# Fitting a nanobody to a DsrE family protein

The surface covered by this nanobody is a patchwork of helix ends, loops and strand edges on a DsrE family protein from Ferroglobus. It mixes exposed backbone with acidic and basic side chains.

Target sequence: MAEKKLVFVLSKGLNYPDIARTTLMLAALSANLGIKTTVFCFQDGVEIMVKGALDKEEVKPGVPTIRQRLNEAIEAGVKIYVCSQTLVVRKIKEEDIIDEVEVAGAATFIYLALEADKVICIG

Starting nanobody: QVQLQESGGGLVQPGGSLRLSCAASGFISSIVQMRWYRQAPGEEREFVAFIVLKTGFTNYADSVKGRFTISRDNGKNTLYLQMNSLKPEDTAVYFCVAIDRRGRDSWGQGTQVTVSS

The predicted pose of the binder on its target:
């Protein structure tokens, strides 16, 4: 029985925090079930991976933060990529991206999607 | 970078036991999870077990649940796989894998386990 692989697309961030939190929570759960798990970030999903970006997050009692969900995904061993084209378009320097993620292009996403058992987009 | 070295493989009769070890060295402070995988001849690698280093949380493939136990030695950076009630279907090369905070895998060279009557 071959190893199962999931790819999660993350295109929302602080503008849709429920979507960002749910995507990261499910990715962490997937990895903790032993599934080879990737999150690939586009658009606003890239911006939450900029150093300091999550310092702006509003904290509400009883609601997990995006930072908490991101840390859970990292601790679970989820592989996280940010789209290189989004960095160019939004004038984000690679050095300003947190150390826990890797920069990759759209071709990498296409090959990951072709290898995955499922690609999951929430929202 | 992390280097991994497996040991403890060998030939064992069905129903027997083996304990595999995996010694980690190098930049081990970045490791968040360790896993065992196995690969039988002509087959793809399959997941066996993992442990989350911070919490000690473990999980297992259904095929080994109840027979195999993953654990680690405090302070020695050594991962173990206790394999009990071995079956011929468990015959494979067993790989130790470390996953770092960037989600990157480091793989050992593997150790052969052969279960034969």
């Amino acid at each position: 029985m071959a190893e199962k692989k999931l790819v999660f697309v993350l295109s929302k961030g602080l503008n849709y925090p429920d979507i960002a939190r749910t995507t990261l929570m499910l990715a962490a759960l997937s990895a903790n079930l032993g599934i080879k798990t990737t999150v690939f970030c586009f658009q606003d999903g890239v911006e939450i991976m900029v150093k300091g970006a999550l310092d702006k997050e509003e904290v509400k009692p009883g609601v997990p933060t995006i930072r908490q969900r991101l840390n859970e995904a990292i601790e679970a061993g989820v592989k996280i990529y940010v789209c290189s084209q989004t960095l160019v378009v939004r004038k984000i320097k690679e050095e300003d991206i947190i150390d826990e993620v890797e920069v990759a292009g759209a071709a990498t996403f296409i090959y990951l999607a072709l290898e995955a058992d499922k690609v999951i987009c929430i929202g | 970078q992390v280097q991994l070295q497996e040991s403890g493989g060998g030939l064992v009769q069905p129903g027997g036991s083996l304990r595999l070890s995996c010694a980690a060295s190098g930049f081990i402070s970045s490791i968040v999870q360790m896993r065992w995988y196995r690969q039988a001849p002509g087959e793809e690698r399959e997941f066996v077990a993992f442990i989350v280093l911070k919490t000690g949380f473990t999980n297992y493939a259904d095929s080994v649940k109840g027979r195999f136990t993953i654990s680690r030695d405090n302070g020695k950076n050594t991962l173990y796989l206790q394999m009990n009630s071995l079956k011929p279907e468990d015959t494979a090369v067993y790989f130790c894998v470390a996953i770092d905070r960037r989600g990157r895998d480091s793989w050992g060279q593997g150790t052969q386990v052969t279960v034969s009557s």

All structures and outcomes here come from computer prediction, and real binding may differ. Numbering runs sequentially along each chain rather than following an antibody scheme.

Initially, the binder's CDR1 and CDR2 lie against target residues A31 to G34, E75 and A76. CDR3 reaches target K36, I74, G77, K79 and D99 to V101, while the framework meets the target's N-terminus and G34. Every swap is made in the binder, on the best design so far, called the incumbent.

## Variant 1

What happens to binding when the binder carries F50→M + D100→N?

Result: Binding probably improves, and both swaps are kept. In CDR2, F50 lies against target N32 and G34, whereas the slimmer methionine touches only N32. Position 100 in CDR3 loses its charge and has no steady contact either way. Binder Q33 gains a hydrogen bond to target N32, R35 settles against target G34, and K54 pairs with target E75. Neither swap can be credited alone.

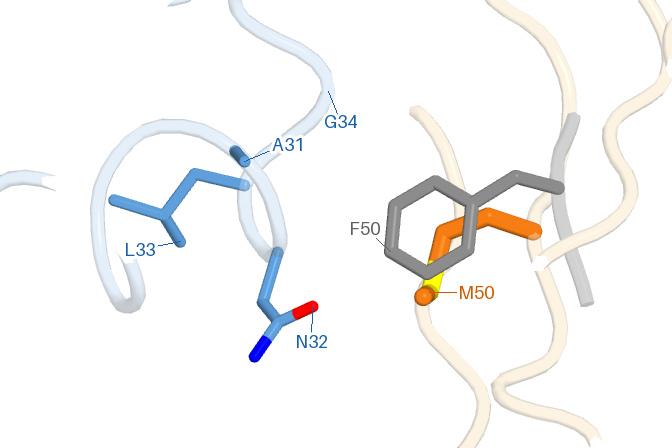
F50→M beside target A31 to G34, with the old side chain gray, the new one orange and target residues blue. Throughout, dashed lines are the polar contacts of just the one model drawn; the text goes by what most predictions agree on, which may be fewer bonds.

## Variant 2

Would F57→W + R102→N bind better or worse than the incumbent?

Result: Far worse, by prediction, with no reliable placement on the target. In the incumbent, CDR2's F57 rests on target N32. CDR3's R102 hydrogen-bonds to target K79 and D99, leans on E100 and forms a salt bridge with E102. Asparagine lacks the reach and charge for that acidic loop, though the bulkier tryptophan may also contribute.

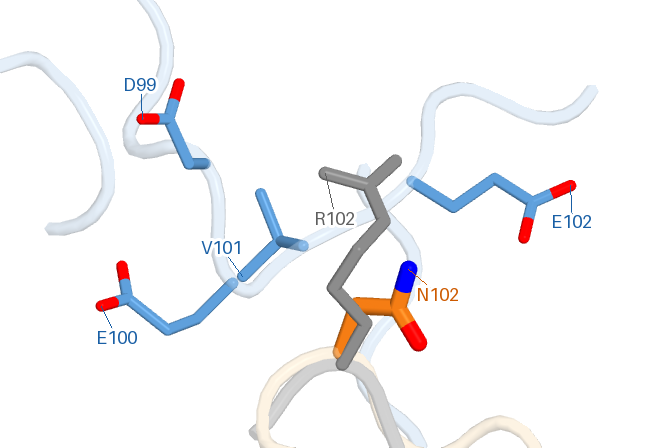
R102→N beside target D99 to E102.

## Variant 3

How does I99→Y + G103→E alter recognition of the target?

Result: Predicted recognition worsens sharply, and no trustworthy pose emerges. In the incumbent's CDR3, I99 sits on target G77 and G103 grazes target G77 to K79. Larger side chains may not fit so near the target's backbone.

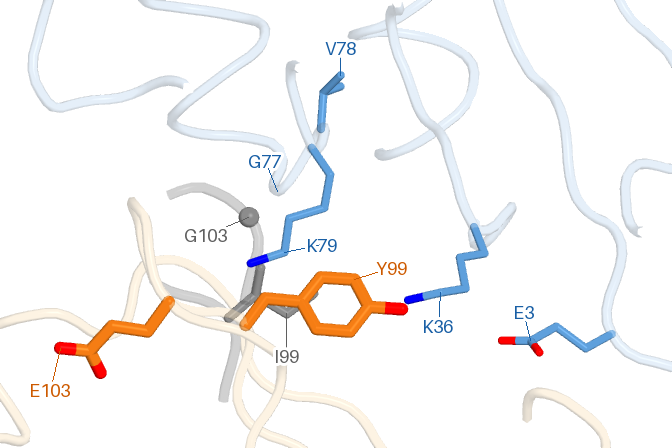
I99→Y + G103→E with target E3, K36 and G77 to K79.

## Variant 4

What happens to binding with R101→N?

Result: Binding probably deteriorates. This CDR3 arginine lies along target I74 and E100 and forms a salt bridge with the latter; asparagine keeps only a touch on E100. Binder Q33 loses its bond to target N32, although D105 gains a salt bridge with target K36. The site seems to reward a long, positive side chain.

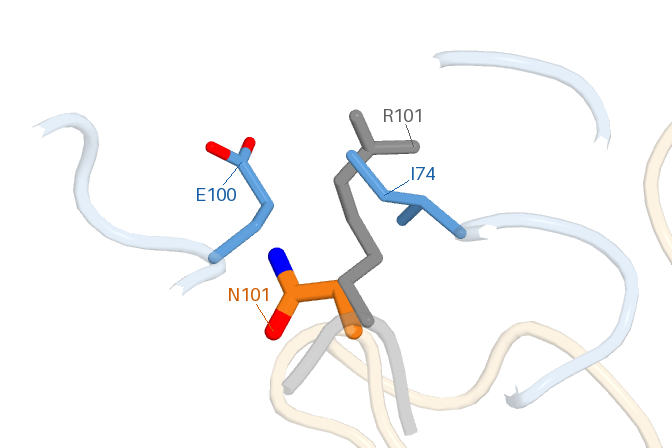
R101→N beside target I74 and E100.

## Variant 5

Would I28→T + V52→G bind better or worse than the incumbent?

Result: Better, in the model, and this becomes the incumbent. Position 28 in CDR1 makes no steady contact before or after. CDR2's V52 only brushes target N32 and E75, and glycine gives that up. Binder D105 gains a salt bridge with target K36, but the contacts do little to explain the improvement.

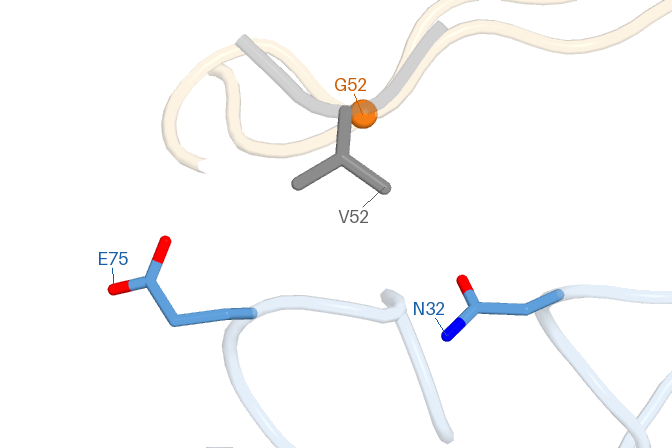
V52→G near target N32 and E75.

## Variant 6

How does R102→I + R104→D alter recognition?

Result: Recognition is expected to worsen. Binder I102 keeps the backbone bond to target K79 and the contact with E100, but loses arginine's links to D99 and E102. Further along CDR3, R104 pairs with target E102 while sitting near the like-charged K79. Aspartate reverses this, attracting K79 and facing E102, so it merely trades one repulsion for another.

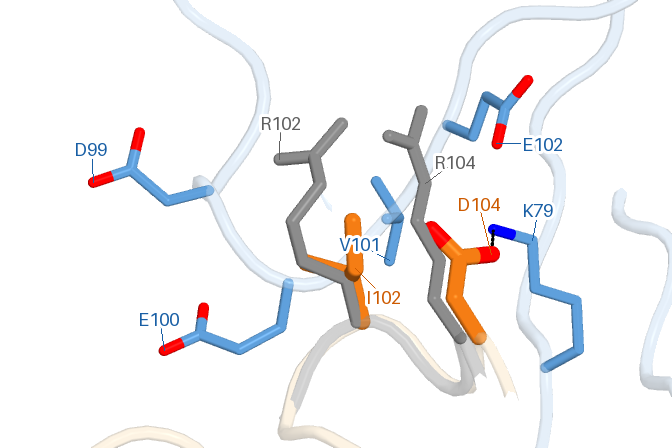
R102→I + R104→D with target K79 and D99 to E102.

## Variant 7

What happens to binding when F57→W + R102→N is made on the present incumbent?

Result: Binding probably deteriorates, though this time a pose holds. Tryptophan rests on target N32 as phenylalanine does. Binder N102, like isoleucine, retains target K79 and E100 but loses D99 and E102. That shared loss suggests arginine matters here, although no variant changes it alone.

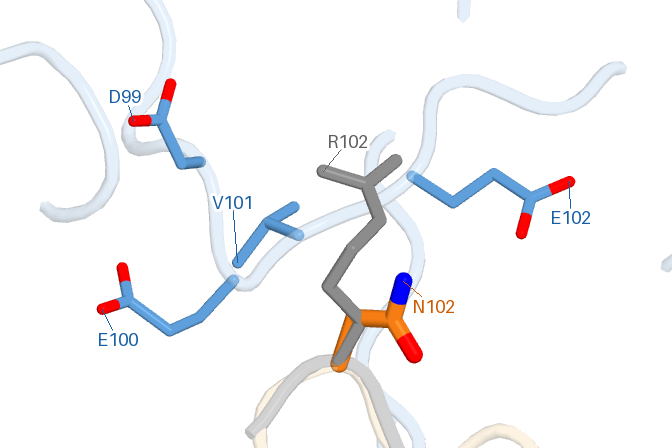
R102→N alongside target D99, E100, V101 and E102.

## Variant 8

Would R35→F + N59→I bind better or worse than the incumbent?

Result: Worse, by prediction, and in a different pose. CDR1's R35 and CDR2's N59 hydrogen-bond to the backbone of target A31 and N32, respectively, which their greasy replacements cannot do. F35 lands on target Y111, while I59 skims target K36, Y81 and L112. Losing those polar anchors may let the binder slide.

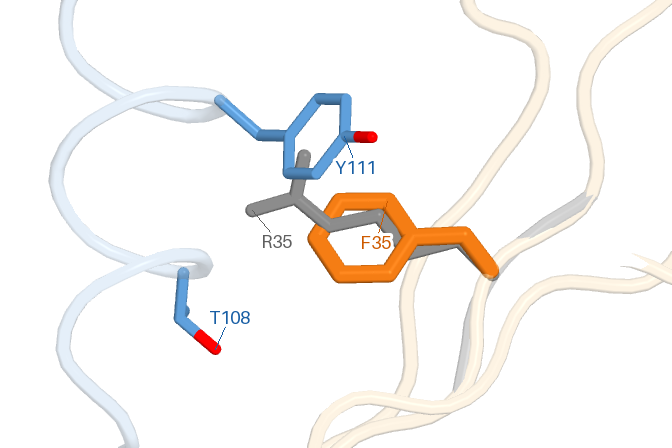
R35→F near target T108 and Y111, with the old binder laid onto the new pose.

## Variant 9

How does V32→K alter recognition?

Result: Modelled recognition worsens greatly. The CDR1 valine rests on target E75, and lysine keeps that contact while adding a salt bridge. However, binder K54 no longer lies against E75, and R101 leaves target I74. The longer side chain apparently displaces useful neighbours.

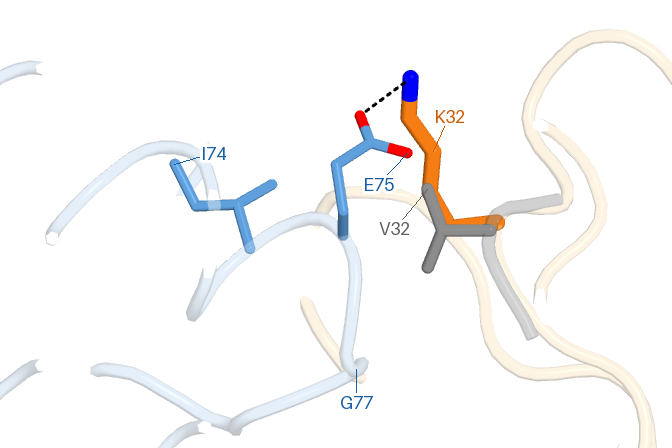
V32→K beside target I74, E75 and G77.

## Variant 10

What happens to binding with I99→R + R101→S?

Result: Binding probably deteriorates severely, and the model cannot settle on a pose. Isoleucine's compact fit on target G77 gives way to a long, charged group. Serine is too short and neutral to replace R101's contact with target I74 or its salt bridges to E75 and E100. Either swap could be responsible.

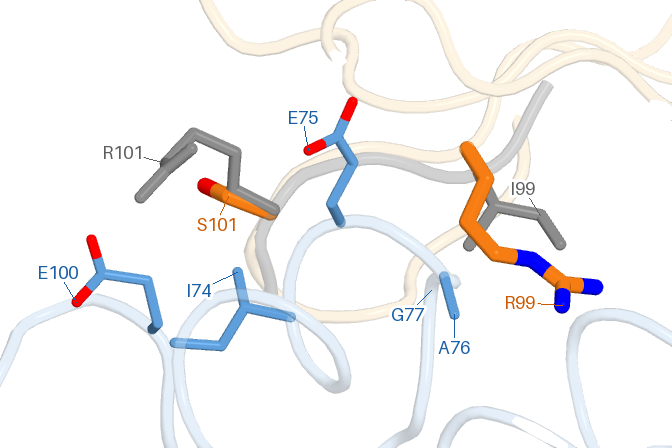
I99→R + R101→S with target I74 to G77 and E100.

## Variant 11

Would N59→F bind better or worse than the incumbent?

Result: Neither; the prediction is about the same, and N59 stays. The hydrogen bond to target N32's backbone is exchanged for hydrophobic contact with target L33, while binder R35 gains a bond to target G34's backbone. Asparagine thus seems dispensable, which points toward R35→F as the trouble in variant 8.

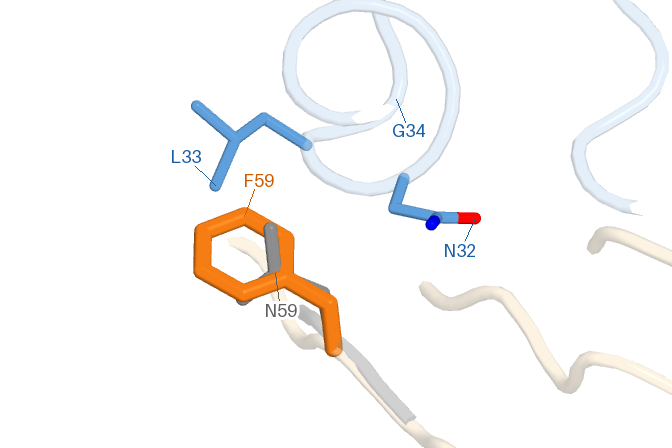
N59→F beside target N32, L33 and G34.

## Variant 12

How does R35→G + G103→T alter recognition?

Result: Predicted recognition falls steeply, leaving no dependable pose. Glycine removes the side chain that reaches target A31 and G34. Threonine adds a branched group where CDR3 passes close to target G77 to K79. Both are plausible causes.

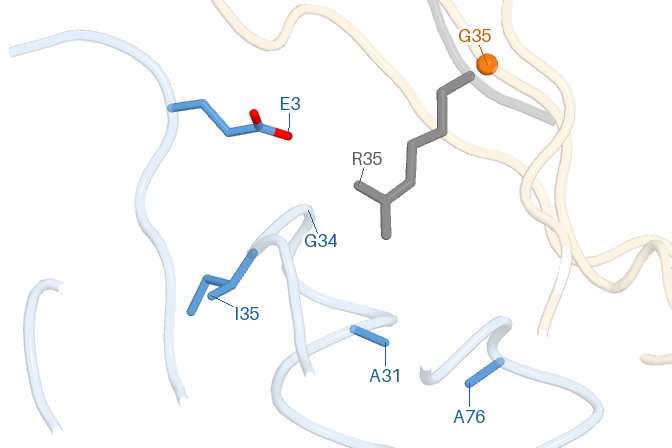
R35→G near target A31, G34 and I35, with the variant laid onto the earlier design's pose.

## Variant 13

What happens to binding with N59→D + R101→E?

Result: Binding probably deteriorates drastically, with no credible placement. Glutamate puts a negative charge where binder R101 pairs with target E75 and E100, so repulsion is likely. Aspartate also lacks the amide with which N59 can donate a hydrogen bond to target N32's backbone.

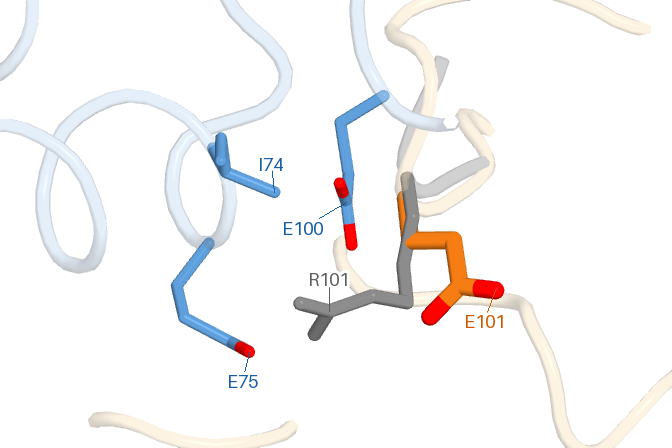
R101→E near target I74, E75 and E100, with the variant laid onto the earlier design's pose.

## Variant 14

Would N100→Y bind better or worse than the incumbent?

Result: Far worse, in the model. Binder N100 only grazes target G77. With tyrosine, the backbone at binder positions 100 and 103 bonds to target K79, and D105 pairs with it too. But R102 loses its own bond to K79, R101 its salt bridge to target E100, and R35 its contact with target G34. The large ring appears to rearrange CDR3 at the arginines' expense.

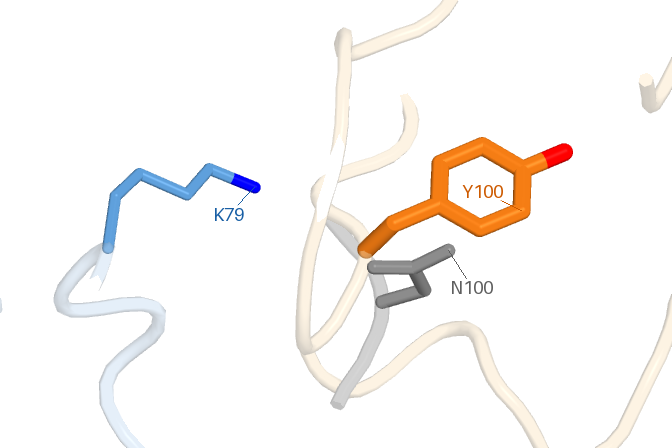
N100→Y beside target K79.

## Variant 15

How does R35→F + D105→Q alter recognition?

Result: Recognition is expected to worsen, and the pose changes. F35 again abandons target A31 and G34 for Y111. In CDR3, neutral Q105 hydrogen-bonds to that same tyrosine in place of aspartate's salt bridge with target K36. A shift in both R35→F variants suggests that the arginine helps position the binder.

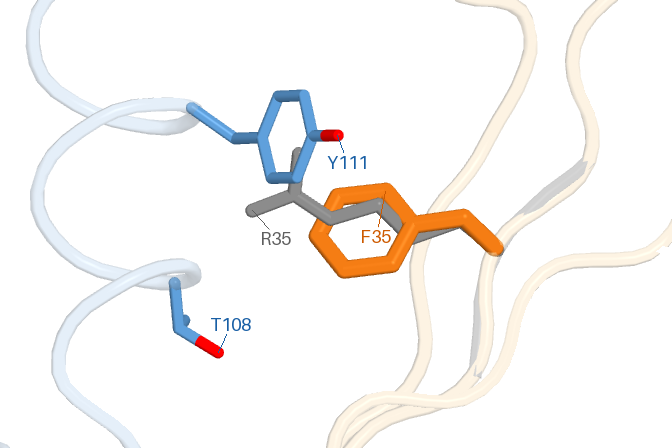
R35→F by target T108 and Y111, with the old binder laid onto the new pose.

## Variant 16

What happens to binding with Q33→N + F57→H?

Result: Binding probably stays level, so neither swap is kept. CDR1's Q33 bonds to target N32 and A76; the shorter asparagine bonds to target E75's backbone instead. H57 scarcely reaches N32. New hydrogen bonds from binder R35 to target A76, and from L53 and K54 to E75, may offset R35's lost contact with target G34 and R101's losses at target I74 and E100.

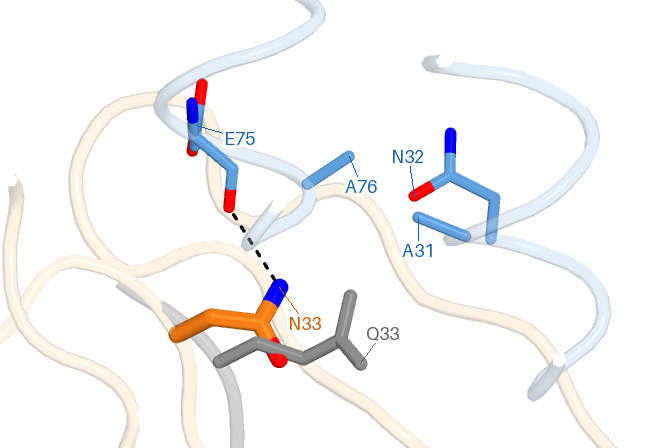
Q33→N with target A31, N32, E75 and A76.

## Variant 17

Would F57→L bind better or worse than the incumbent?

Result: Better, by prediction, and it takes over as incumbent. Leucine still rests on target N32, while binder R35 gains a bond to target G34's backbone and framework F47 reaches target L33. A smaller hydrophobic side chain that still holds N32 may let its neighbours sit closer.

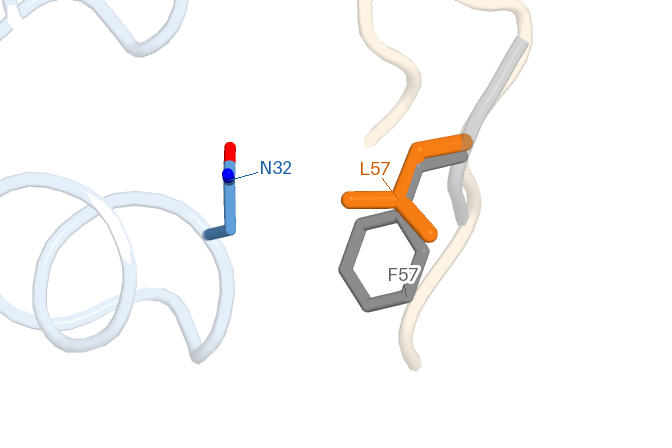
F57→L against target N32.

## Variant 18

How does K54→M + R104→K alter recognition?

Result: Predicted recognition is essentially unchanged, and the incumbent stays. In CDR2, methionine keeps lysine's contact with target E75 without the salt bridge. K104 has no steady partner, shedding both attraction to target E102 and repulsion from K79. Binder R102 also loses its bridge to E102, and E46 leaves target M1. These salt bridges therefore look less than essential.

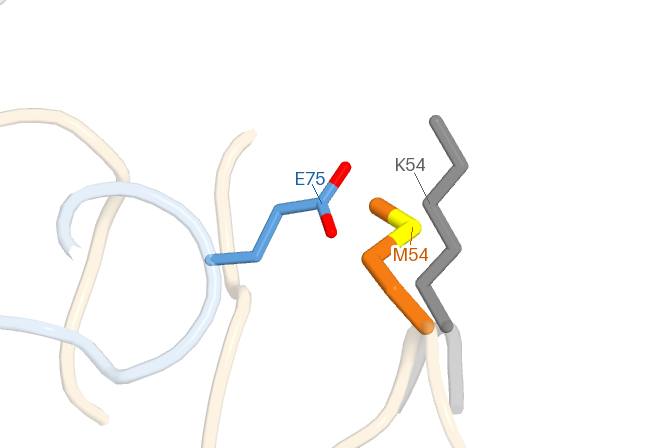
K54→M beside target E75.

## What this target wants

The best design is variant 17, carrying I28→T + F50→M + V52→G + F57→L + D100→N. Its modelled interface is confident, and it is predicted to bind far better than the start.

Final sequence: QVQLQESGGGLVQPGGSLRLSCAASGFTSSIVQMRWYRQAPGEEREFVAMIGLKTGLTNYADSVKGRFTISRDNGKNTLYLQMNSLKPEDTAVYFCVAINRRGRDSWGQGTQVTVSS

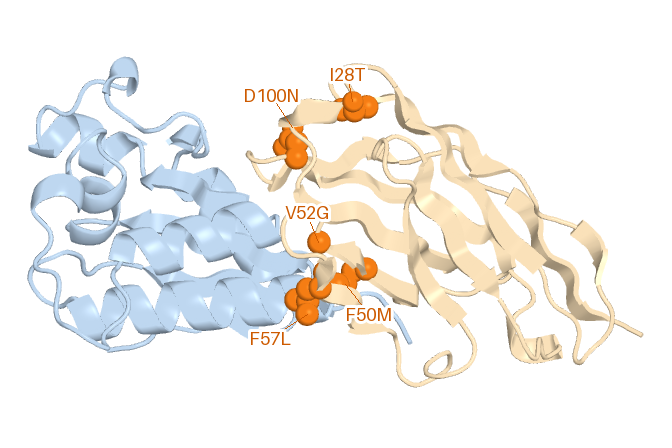
The final complex, with the target pale blue, the binder pale orange and side chains that differ from the start as orange spheres.

The predictions favor long, positive side chains at binder positions 35, 101 and 102. R35 bonds to the backbone of target A31 and G34, R101 spans target I74 and E100, and R102 lies along the target's acidic D99 to E102 loop. Only R101 is tested alone.

They also favor moderately sized hydrophobic residues, M50 and L57, over target N32, and compact ones at binder V32 and I99, against target E75 and G77. Binder D105 complements target K36, and framework residues Y37 and E44 to E46 hold the target's N-terminus. Binder positions 33, 54, 59 and 104 appear more tolerant.

The changes to avoid, as modelled, are lysine at binder position 32, tyrosine at 100, shortening or reversing the charge of R101 and, less certainly, replacing R35 or R102 or enlarging I99 or G103. A new salt bridge or hydrogen bond seems a poor bargain when it dislodges the arginines already in place.